# Antibody changes against an FHA domain-containing protein

The target is an FHA domain-containing protein from Solirubrobacter.

Target sequence (residues written without a prefix): MATGDSRSGGVRLVVLDGPDSGREFPLAGAFAIAIGRAEEAGIVIDDDQVSRRHALVTVFEDGARIDDLDSTNGTWVNGARIAVPHPLLEGDELRVGGTRLRLLIA

Starting antibody Fv (heavy chain H:, light chain L:, each numbered sequentially): VH: EVQLVQSGAEVKKPGESLKISCKGSGYTNDLSFVSWVRQMPGKGLEWMGFIFLKILSENYAPSFQGQVTISADKSISTAYLQWSSLKASDTAMYYCARIDITKPASFRISWGQGTLVTVSS VL: DIQMTQSPSSLSASVGDRVTITCRASQSVYDSLAWYQQKPGKAPKLLIYAADNLDSGVPSRFSGSGSGTDFTLTISSLQPEDFATYYCQQLKSAPPTFGQGTKVEIK

Structure prediction before any mutation:
Amino acid sequence: MATGDSRSGGVRLVVLDGPDSGREFPLAGAFAIAIGRAEEAGIVIDDDQVSRRHALVTVFEDGARIDDLDSTNGTWVNGARIAVPHPLLEGDELRVGGTRLRLLIA
Amino acid sequence: EVQLVQSGAEVKKPGESLKISCKGSGYTNDLSFVSWVRQMPGKGLEWMGFIFLKILSENYAPSFQGQVTISADKSISTAYLQWSSLKASDTAMYYCARIDITKPASFRISWGQGTLVTVSS
Amino acid sequence: DIQMTQSPSSLSASVGDRVTITCRASQSVYDSLAWYQQKPGKAPKLLIYAADNLDSGVPSRFSGSGSGTDFTLTISSLQPEDFATYYCQQLKSAPPTFGQGTKVEIK
Repeated sequence: MATGDSRSGGVRLVVLDGPDSGREFPLAGAFAIAIGRAEEAGIVIDDDQVSRRHALVTVFEDGARIDDLDSTNGTWVNGARIAVPHPLLEGDELRVGGTRLRLLIA
Repeated sequence: EVQLVQSGAEVKKPGESLKISCKGSGYTNDLSFVSWVRQMPGKGLEWMGFIFLKILSENYAPSFQGQVTISADKSISTAYLQWSSLKASDTAMYYCARIDITKPASFRISWGQGTLVTVSS
Repeated sequence: DIQMTQSPSSLSASVGDRVTITCRASQSVYDSLAWYQQKPGKAPKLLIYAADNLDSGVPSRFSGSGSGTDFTLTISSLQPEDFATYYCQQLKSAPPTFGQGTKVEIK
């Protein structure tokens, strides 16, 4: 299915499992978006193992980066826990708590 | 109701160090960036860099990388812009701006009043 | 960096005129564009956020339009207090760059 009106395609995170499975979160339109369990996060994940303010995605001209926000359970990219700002590439699998997401670029 | 109050005007000589401040009033949200913006006399606005307050993570525009240091002290809701050795070309108005990312569809940006820095022999 | 190009660089207008200022991004910034008004010696004042949303307290004669790469700020009937320099800023990607400014002067 197309992703929307004038933004069909675009950079987005797709939830792979759990209660939010299948949900898509566009990264378009904001240079930074927080992932967390709290309502103030731009990407809200229904998962008790996700910190209220878990991770930050920052969008640059040529890509995206993810930072862990001192989360309880860590932020994981392609199976590895990150300790420093880490690039996100198309197809990368991100894990926060028990929830996996995938970065897609259309 | 968030107000940013910057430190007062500075008159300096080349080679001197300087640290100017930007203090938030009211609530300080840790999901915020504080940006520094330079405006040279008669010129436009130039983004210099920002710091993400929750983890004190910095990012600089390429032309300012290595030229200034951005830092913050969360305990007093204050961000800083610092030079180790000023040049005459650093003469400008410097603004801080807070970008609150808890509302990603409509980023709210608050500005400080500006700090005039004059660097002359 | 995403370059933001404003047009015109300056213009002269009379009270009551309709003024149009454009801003073009070097790549799509979707709706993540802000417009500011700046008067000499003062900090920029937010007018429009997310391309077409009027900030609180901004007069309704100001409007924003556009998406993607081409954006317009319109002042439907210029008032004496509107003579200022106007800037666009993209907030789609870091660094959140500004246009070079458009100075609106009294004719």

All structures and binding changes here are computed predictions, not experimental observations.

## The side chains around F31

Q: How does H:F50→I + H:F107→Y + L:Y30→G + L:S93→G compare with the starting design?

A: Predicted affinity is far lower. In the starting design, H:F50 and H:F107 rest against the target's loop residue F31, L:Y30 covers A28 and G29, and L:S93 meets V59 and F60. The variant has no reliable modelled pose, so lost packing is only a plausible cause.

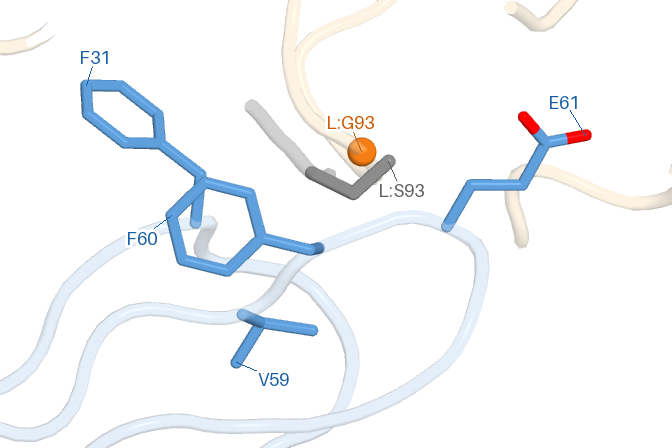
L:S93→G near F31 and V59–E61, with the variant overlaid on the earlier pose (old side chain gray, new orange, target residues blue). These views use one predicted model apiece and draw its polar contacts as dashes; the description keeps to bonds found in a majority of the models.

Q: What follows from H:L31→Y + H:F33→Q + H:F52→L + L:K92→F?

A: Predicted binding is greatly reduced. H:Y31 keeps R53 but loses A34, H:Q33 keeps F31 but loses A32, and the smaller H:L52 keeps L56 but loses L69. L:F92 trades a backbone hydrogen bond with F31 for contact with V11. Thinner nonpolar coverage of the target's strands may contribute.

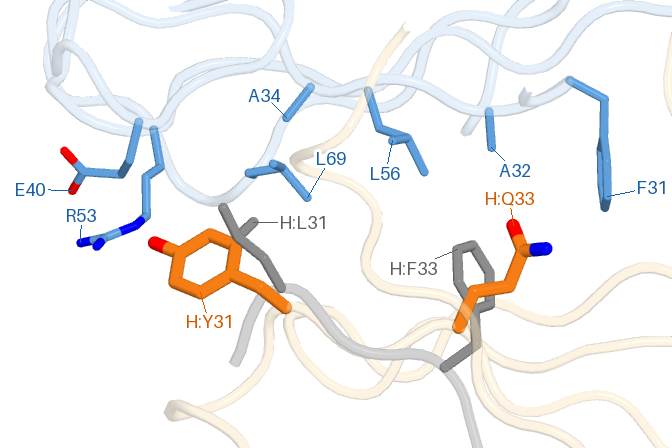
H:L31→Y and H:F33→Q beside F31, A32, A34 and R53.

Q: How does H:F50→M + H:F107→T + L:S93→G fare?

A: It is inferior by the score. H:M50 still reaches F31, but the short H:T107 leaves A30 and F31, and L:G93 only grazes V59 and F60. The antibody shifts, and the salt bridge between H:D30 and R53 breaks. The smaller side chains probably fill the interface less well.

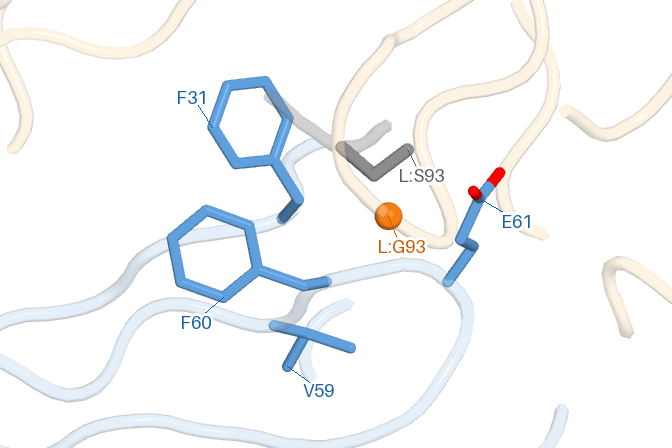
L:S93→G beside F31, V59, F60 and E61.

Q: What is the effect of H:F50→Q + H:K54→R + H:F107→Y + L:L91→F?

A: Predicted affinity decreases sharply. H:K54 originally lies against L69, while the other changed positions all touch F31. Added polarity and bulk might disturb the fit around that ring, but the variant cannot be placed well enough to tell.

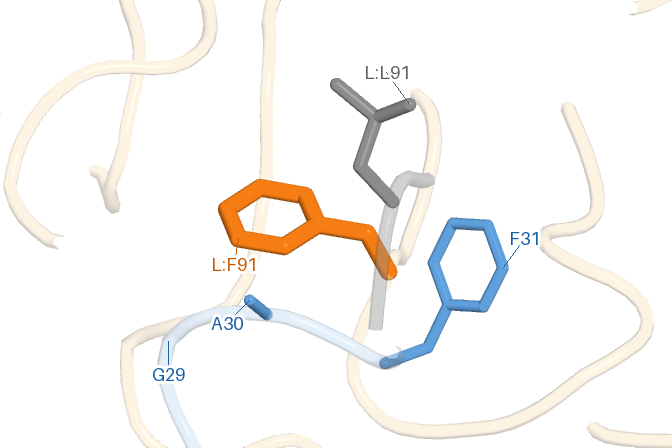
L:L91→F with G29, A30 and F31.

## CDR-L3 and the V59–E61 stretch

Q: What happens with H:F107→R + L:L91→D + L:S93→R + L:A94→L?

A: The variant is far inferior by the score. Charged groups replace neutral ones that lie against F31, V59 and F60, and burying charge on a nonpolar surface is generally costly. With no dependable pose, that explanation remains a guess.

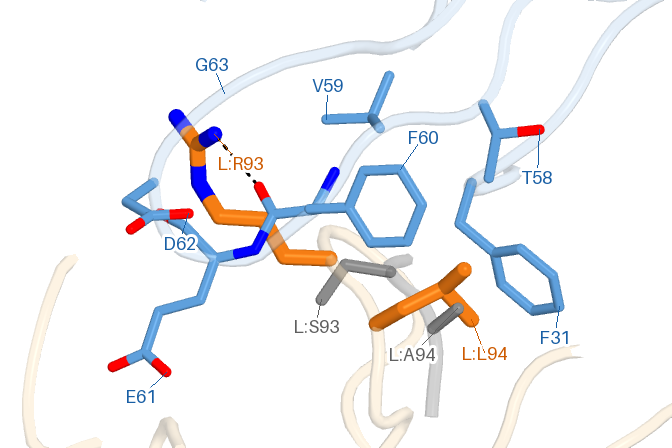
L:S93→R and L:A94→L near F31 and T58–G63.

Q: And L:L91→D + L:A94→L on their own?

A: Predicted affinity is much lower. L:D91 keeps its backbone hydrogen bond with F31 but gives up the leucine's packing there. L:L94 retains its contacts with V59 and F60 and adds F31. The antibody moves, taking H:I99 off F31 and H:I101 off A32, and these losses may outweigh the gain.

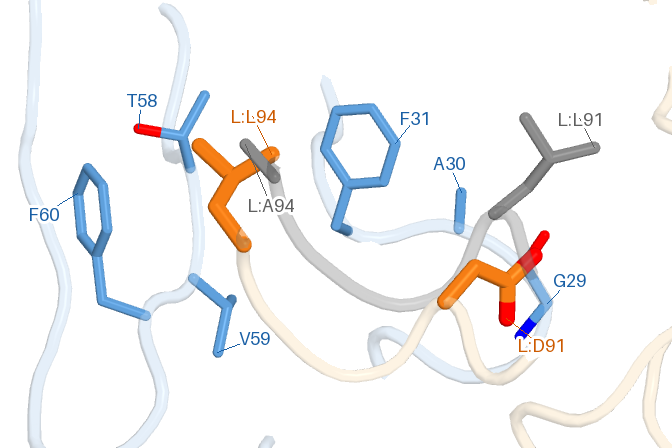
L:A94→L and L:L91→D around F31, V59 and F60.

Q: Where does H:P104→G + L:S93→R leave the design?

A: Predicted binding is reduced. In CDR-H3, glycine loses the proline's contact with G42, and H:T102 leaves E40. L:R93 keeps V59 and F60 and extends to E61, while H:K103 gains a salt bridge with E39. These mixed contacts do not clearly explain the result.

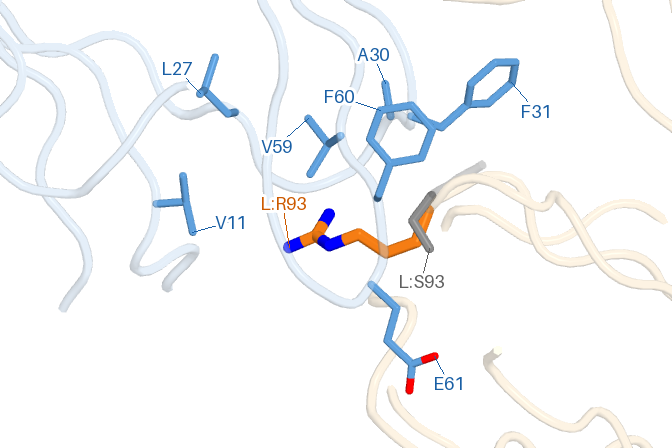
L:S93→R near F31, V59, F60 and E61.

Q: What does L:S32→A + L:D55→E + L:K92→S + L:A94→L do?

A: Predicted affinity increases, and this variant becomes the running best. L:L94 reaches F31 while preserving the alanine's contact with F60 and backbone hydrogen bond with V59. L:A32 stays against G29 without the serine's hydrogen bond, L:S92 loosens the backbone link to F31, and L:E55 makes no lasting contact. A leucine lying against both aromatic rings is a plausible benefit, though it is not isolated here and did not rescue the earlier variants containing L:D91.

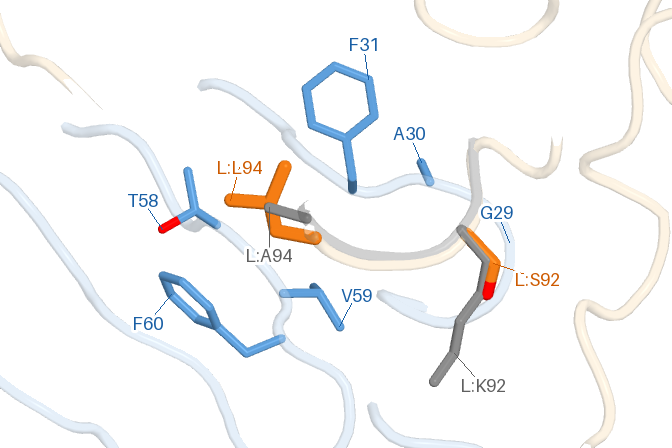
L:A94→L and L:K92→S with G29–F31 and T58–F60.

Q: How does H:F33→W + H:F107→L + L:L94→F compare with the running best?

A: It is far inferior by the score. H:W33 adds L56 to its contacts with F31 and A32, but H:L107 loses A30. L:F94 holds V59 and F60 yet no longer touches F31. All the replacements are hydrophobic, which suggests that shape matters here too.

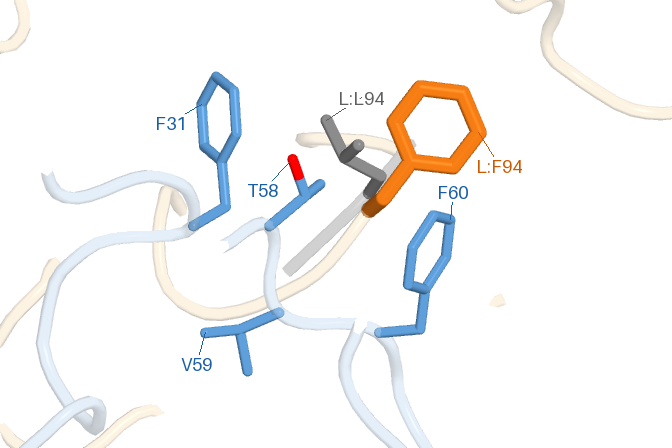
L:L94→F beside F31, T58, V59 and F60.

## Where CDR-H3 meets CDR-L3

Q: What comes of H:F52→Y + H:N59→H + H:I101→S + H:F107→Y?

A: Predicted affinity decreases steeply. H:Y52 keeps L56 and L69, and H:H59 settles against F60, which the asparagine only brushes. H:Y107 stays on F31 and exchanges A30 for a hydrogen bond to the A32 backbone, while H:S101 loses the isoleucine's contact with A32. The new polar bond may not repay the lost nonpolar packing.

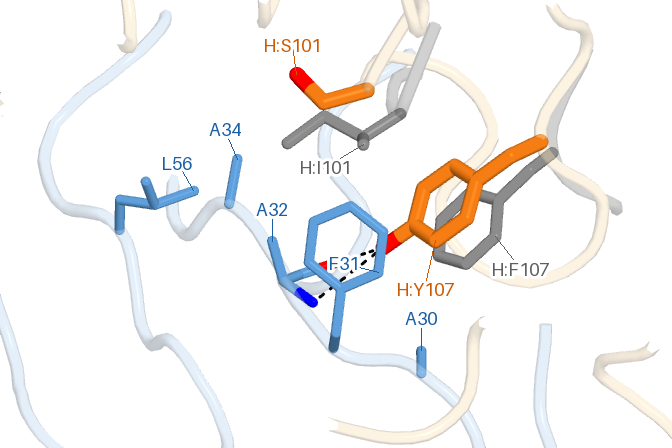
H:F107→Y and H:I101→S near A30, F31, A32 and L56.

Q: How does H:K103→R + H:F107→H + L:L94→M fare?

A: Predicted affinity is lower. H:R103 loses the lysine's backbone hydrogen bond with the helix residue E40, and H:H107 keeps F31 but not A30. L:M94 matches the leucine's contacts and adds T58, so the visible losses point tentatively to CDR-H3.

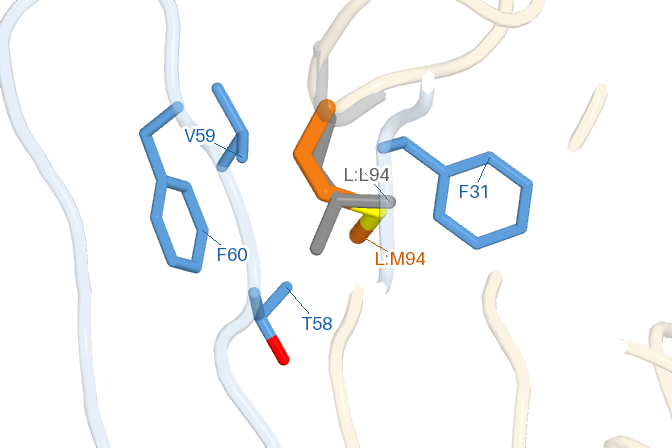
L:L94→M with F31, T58, V59 and F60.

Q: What is the effect of H:S106→V + L:L91→D + L:P96→L?

A: Predicted binding is improved, and all three changes join the running best. L:L96 reaches F31, where the proline makes no stable contact. L:D91 keeps both the packing and the backbone bond with F31, and H:V106, like the serine, stays off the target. Elsewhere, H:N59 gains a hydrogen bond to R65 and L:L94 a backbone bond with E61. The pairing of L:D91 with L:L94 fared badly earlier, so context seems to matter, perhaps because L:L96 now supplies nonpolar cover for F31.

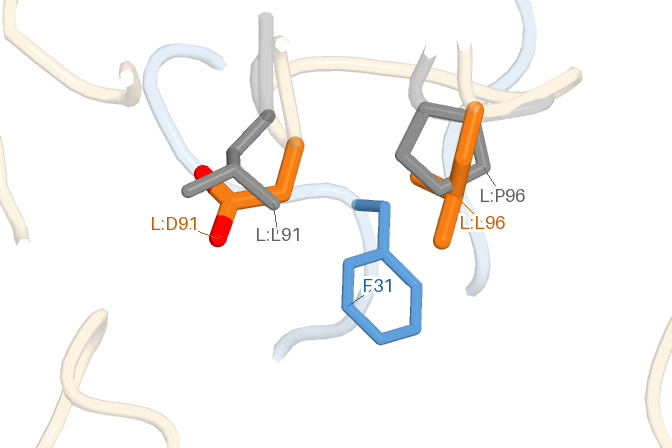
L:L91→D and L:P96→L around F31.

Q: What happens with H:S57→N + L:D31→S + L:S92→Y?

A: Predicted binding is strongly reduced. H:N57 loses the serine's faint contacts with R65, D67 and P85, and neither L:D31 nor L:S31 engages the target. L:Y92 has the backbone bond with F31 that L:S92 also makes by now. The antibody shifts and L:Y30 leaves G29, possibly to accommodate the new tyrosine, but the contacts explain little of so large a drop.

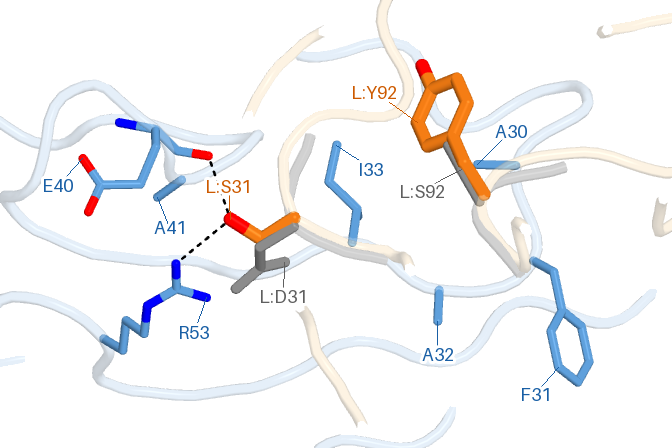
L:S92→Y and L:D31→S with A30–I33, E40 and A41, the old binder overlaid on the new pose.

Q: What follows from H:F33→Y + H:V106→N + H:F107→V + L:L94→H?

A: Predicted affinity is far lower. In the running best, H:F33, H:F107 and L:L94 all border F31, while H:V106 has no lasting contact. Smaller or more polar replacements may spoil that enclosure, although the new pose is too uncertain to show it.

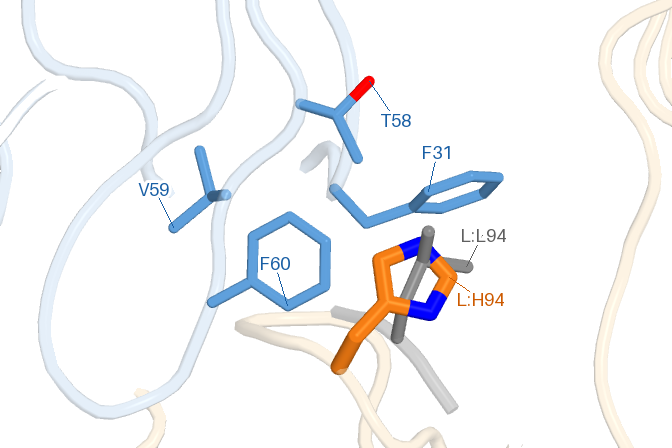
L:L94→H near F31, T58, V59 and F60.

## The rim at A28 and the E39–A41 helix

Q: What does L:Y30→R + L:S92→K do?

A: Predicted affinity decreases. In CDR-L1, L:R30 keeps A28 but leaves G29 for R7 and S8. L:K92 loses the backbone hydrogen bond with F31. That loss, or bringing a positive charge near R7, could account for the result.

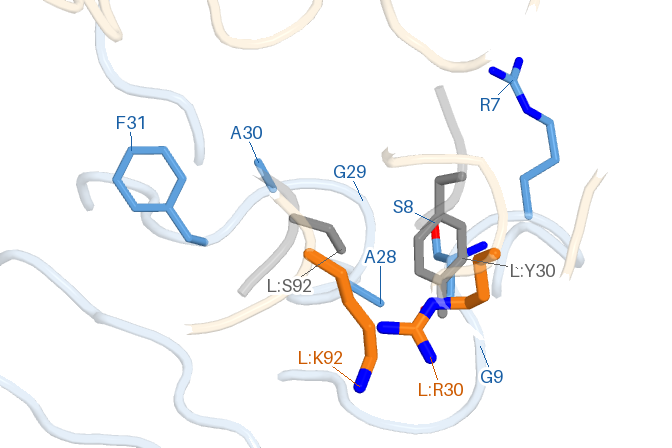
L:Y30→R and L:S92→K with R7, S8 and A28–F31.

Q: How does H:N29→D + H:P104→G fare?

A: It is superior by the score and becomes the running best. H:D29 comes just within reach of R53, which the asparagine does not engage. H:G104 gives up the proline's packing on E40 and G42, while H:K103 gains a backbone bond with E40. H:I101 moves onto F31 as H:F107 moves off it. A more flexible loop or attraction to R53 may help, but neither change is isolated, and the same glycine was part of an inferior variant with L:S93→R.

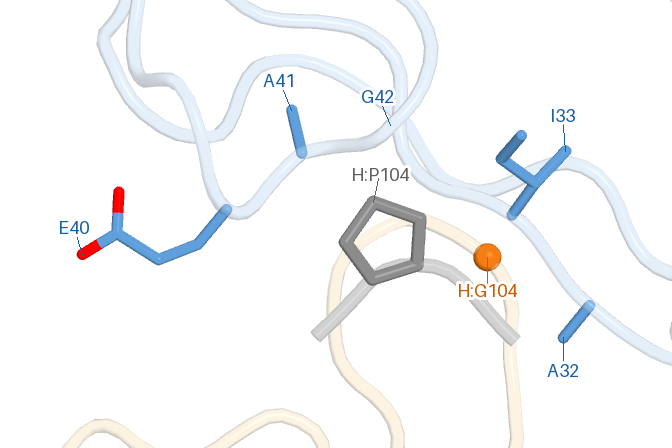
H:P104→G beside A32, I33, E40, A41 and G42.

Q: What comes of H:T102→S + L:Y49→R + L:S92→K + L:S93→V?

A: Predicted binding is reduced. H:S102 swaps a faint contact with E40 for a backbone hydrogen bond to R53, and the framework change L:Y49→R stays off the target. L:K92 keeps the bond with F31, and L:V93 adds E61 to V59 and F60. The cost may lie elsewhere, since H:I101 leaves F31 and L:I2 leaves E61.

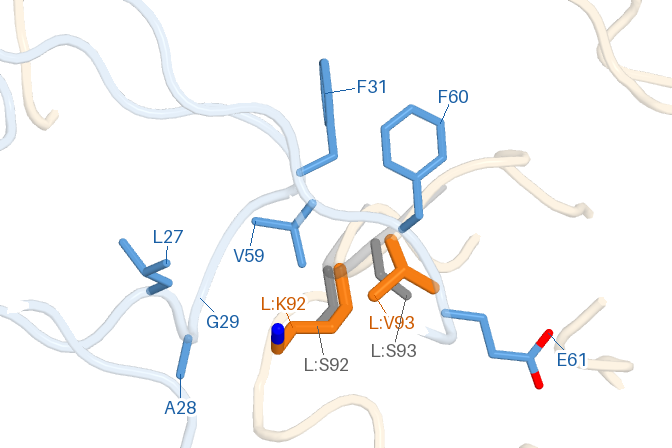
L:S93→V and L:S92→K near F31, V59, F60 and E61.

## The whole interface

The best design overall is far superior to the start by the score. It carries H:N29→D + H:P104→G + H:S106→V + L:S32→A + L:D55→E + L:L91→D + L:K92→S + L:A94→L + L:P96→L.

Its sequence: VH: EVQLVQSGAEVKKPGESLKISCKGSGYTDDLSFVSWVRQMPGKGLEWMGFIFLKILSENYAPSFQGQVTISADKSISTAYLQWSSLKASDTAMYYCARIDITKGAVFRISWGQGTLVTVSS VL: DIQMTQSPSSLSASVGDRVTITCRASQSVYDALAWYQQKPGKAPKLLIYAADNLESGVPSRFSGSGSGTDFTLTISSLQPEDFATYYCQQDSSLPLTFGQGTKVEIK

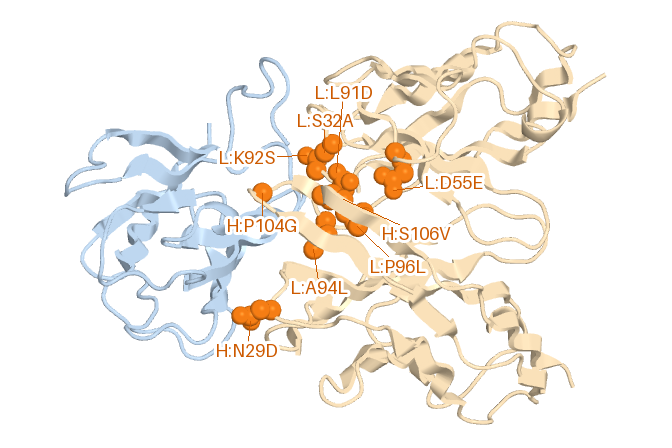
The whole complex, with the target pale blue, the binder pale orange and side chains that differ from the start as orange spheres.

The predictions favor a largely nonpolar enclosure for F31, formed by the aromatic H:F33 and H:F50 and the aliphatic H:I99, H:I101, H:V106, L:L94 and L:L96. CDR-L3 adds backbone hydrogen bonds, from L:D91 and L:S92 to F31 and from L:L94 to V59 and E61. Around this center, the favored design has the ring of H:F52 on L56 and L69, the ring of L:Y30 on A28 and G29, and the polar H:N59 bonded to R65. Small residues at L:S92 and L:S93 and a flexible H:G104 complete the pattern.

The predictions disfavor replacing H:F33, H:F50, L:Y30 or L:S93, putting an aromatic ring in place of L:S92, or exchanging L:L94 for phenylalanine, methionine or histidine. Every variant that replaces H:F107 is also inferior, even though its packing on F31 is absent from the best design. Because the changes always come in groups, these preferences apply to combinations, and the favored ones keep F31 closely surrounded by nonpolar side chains.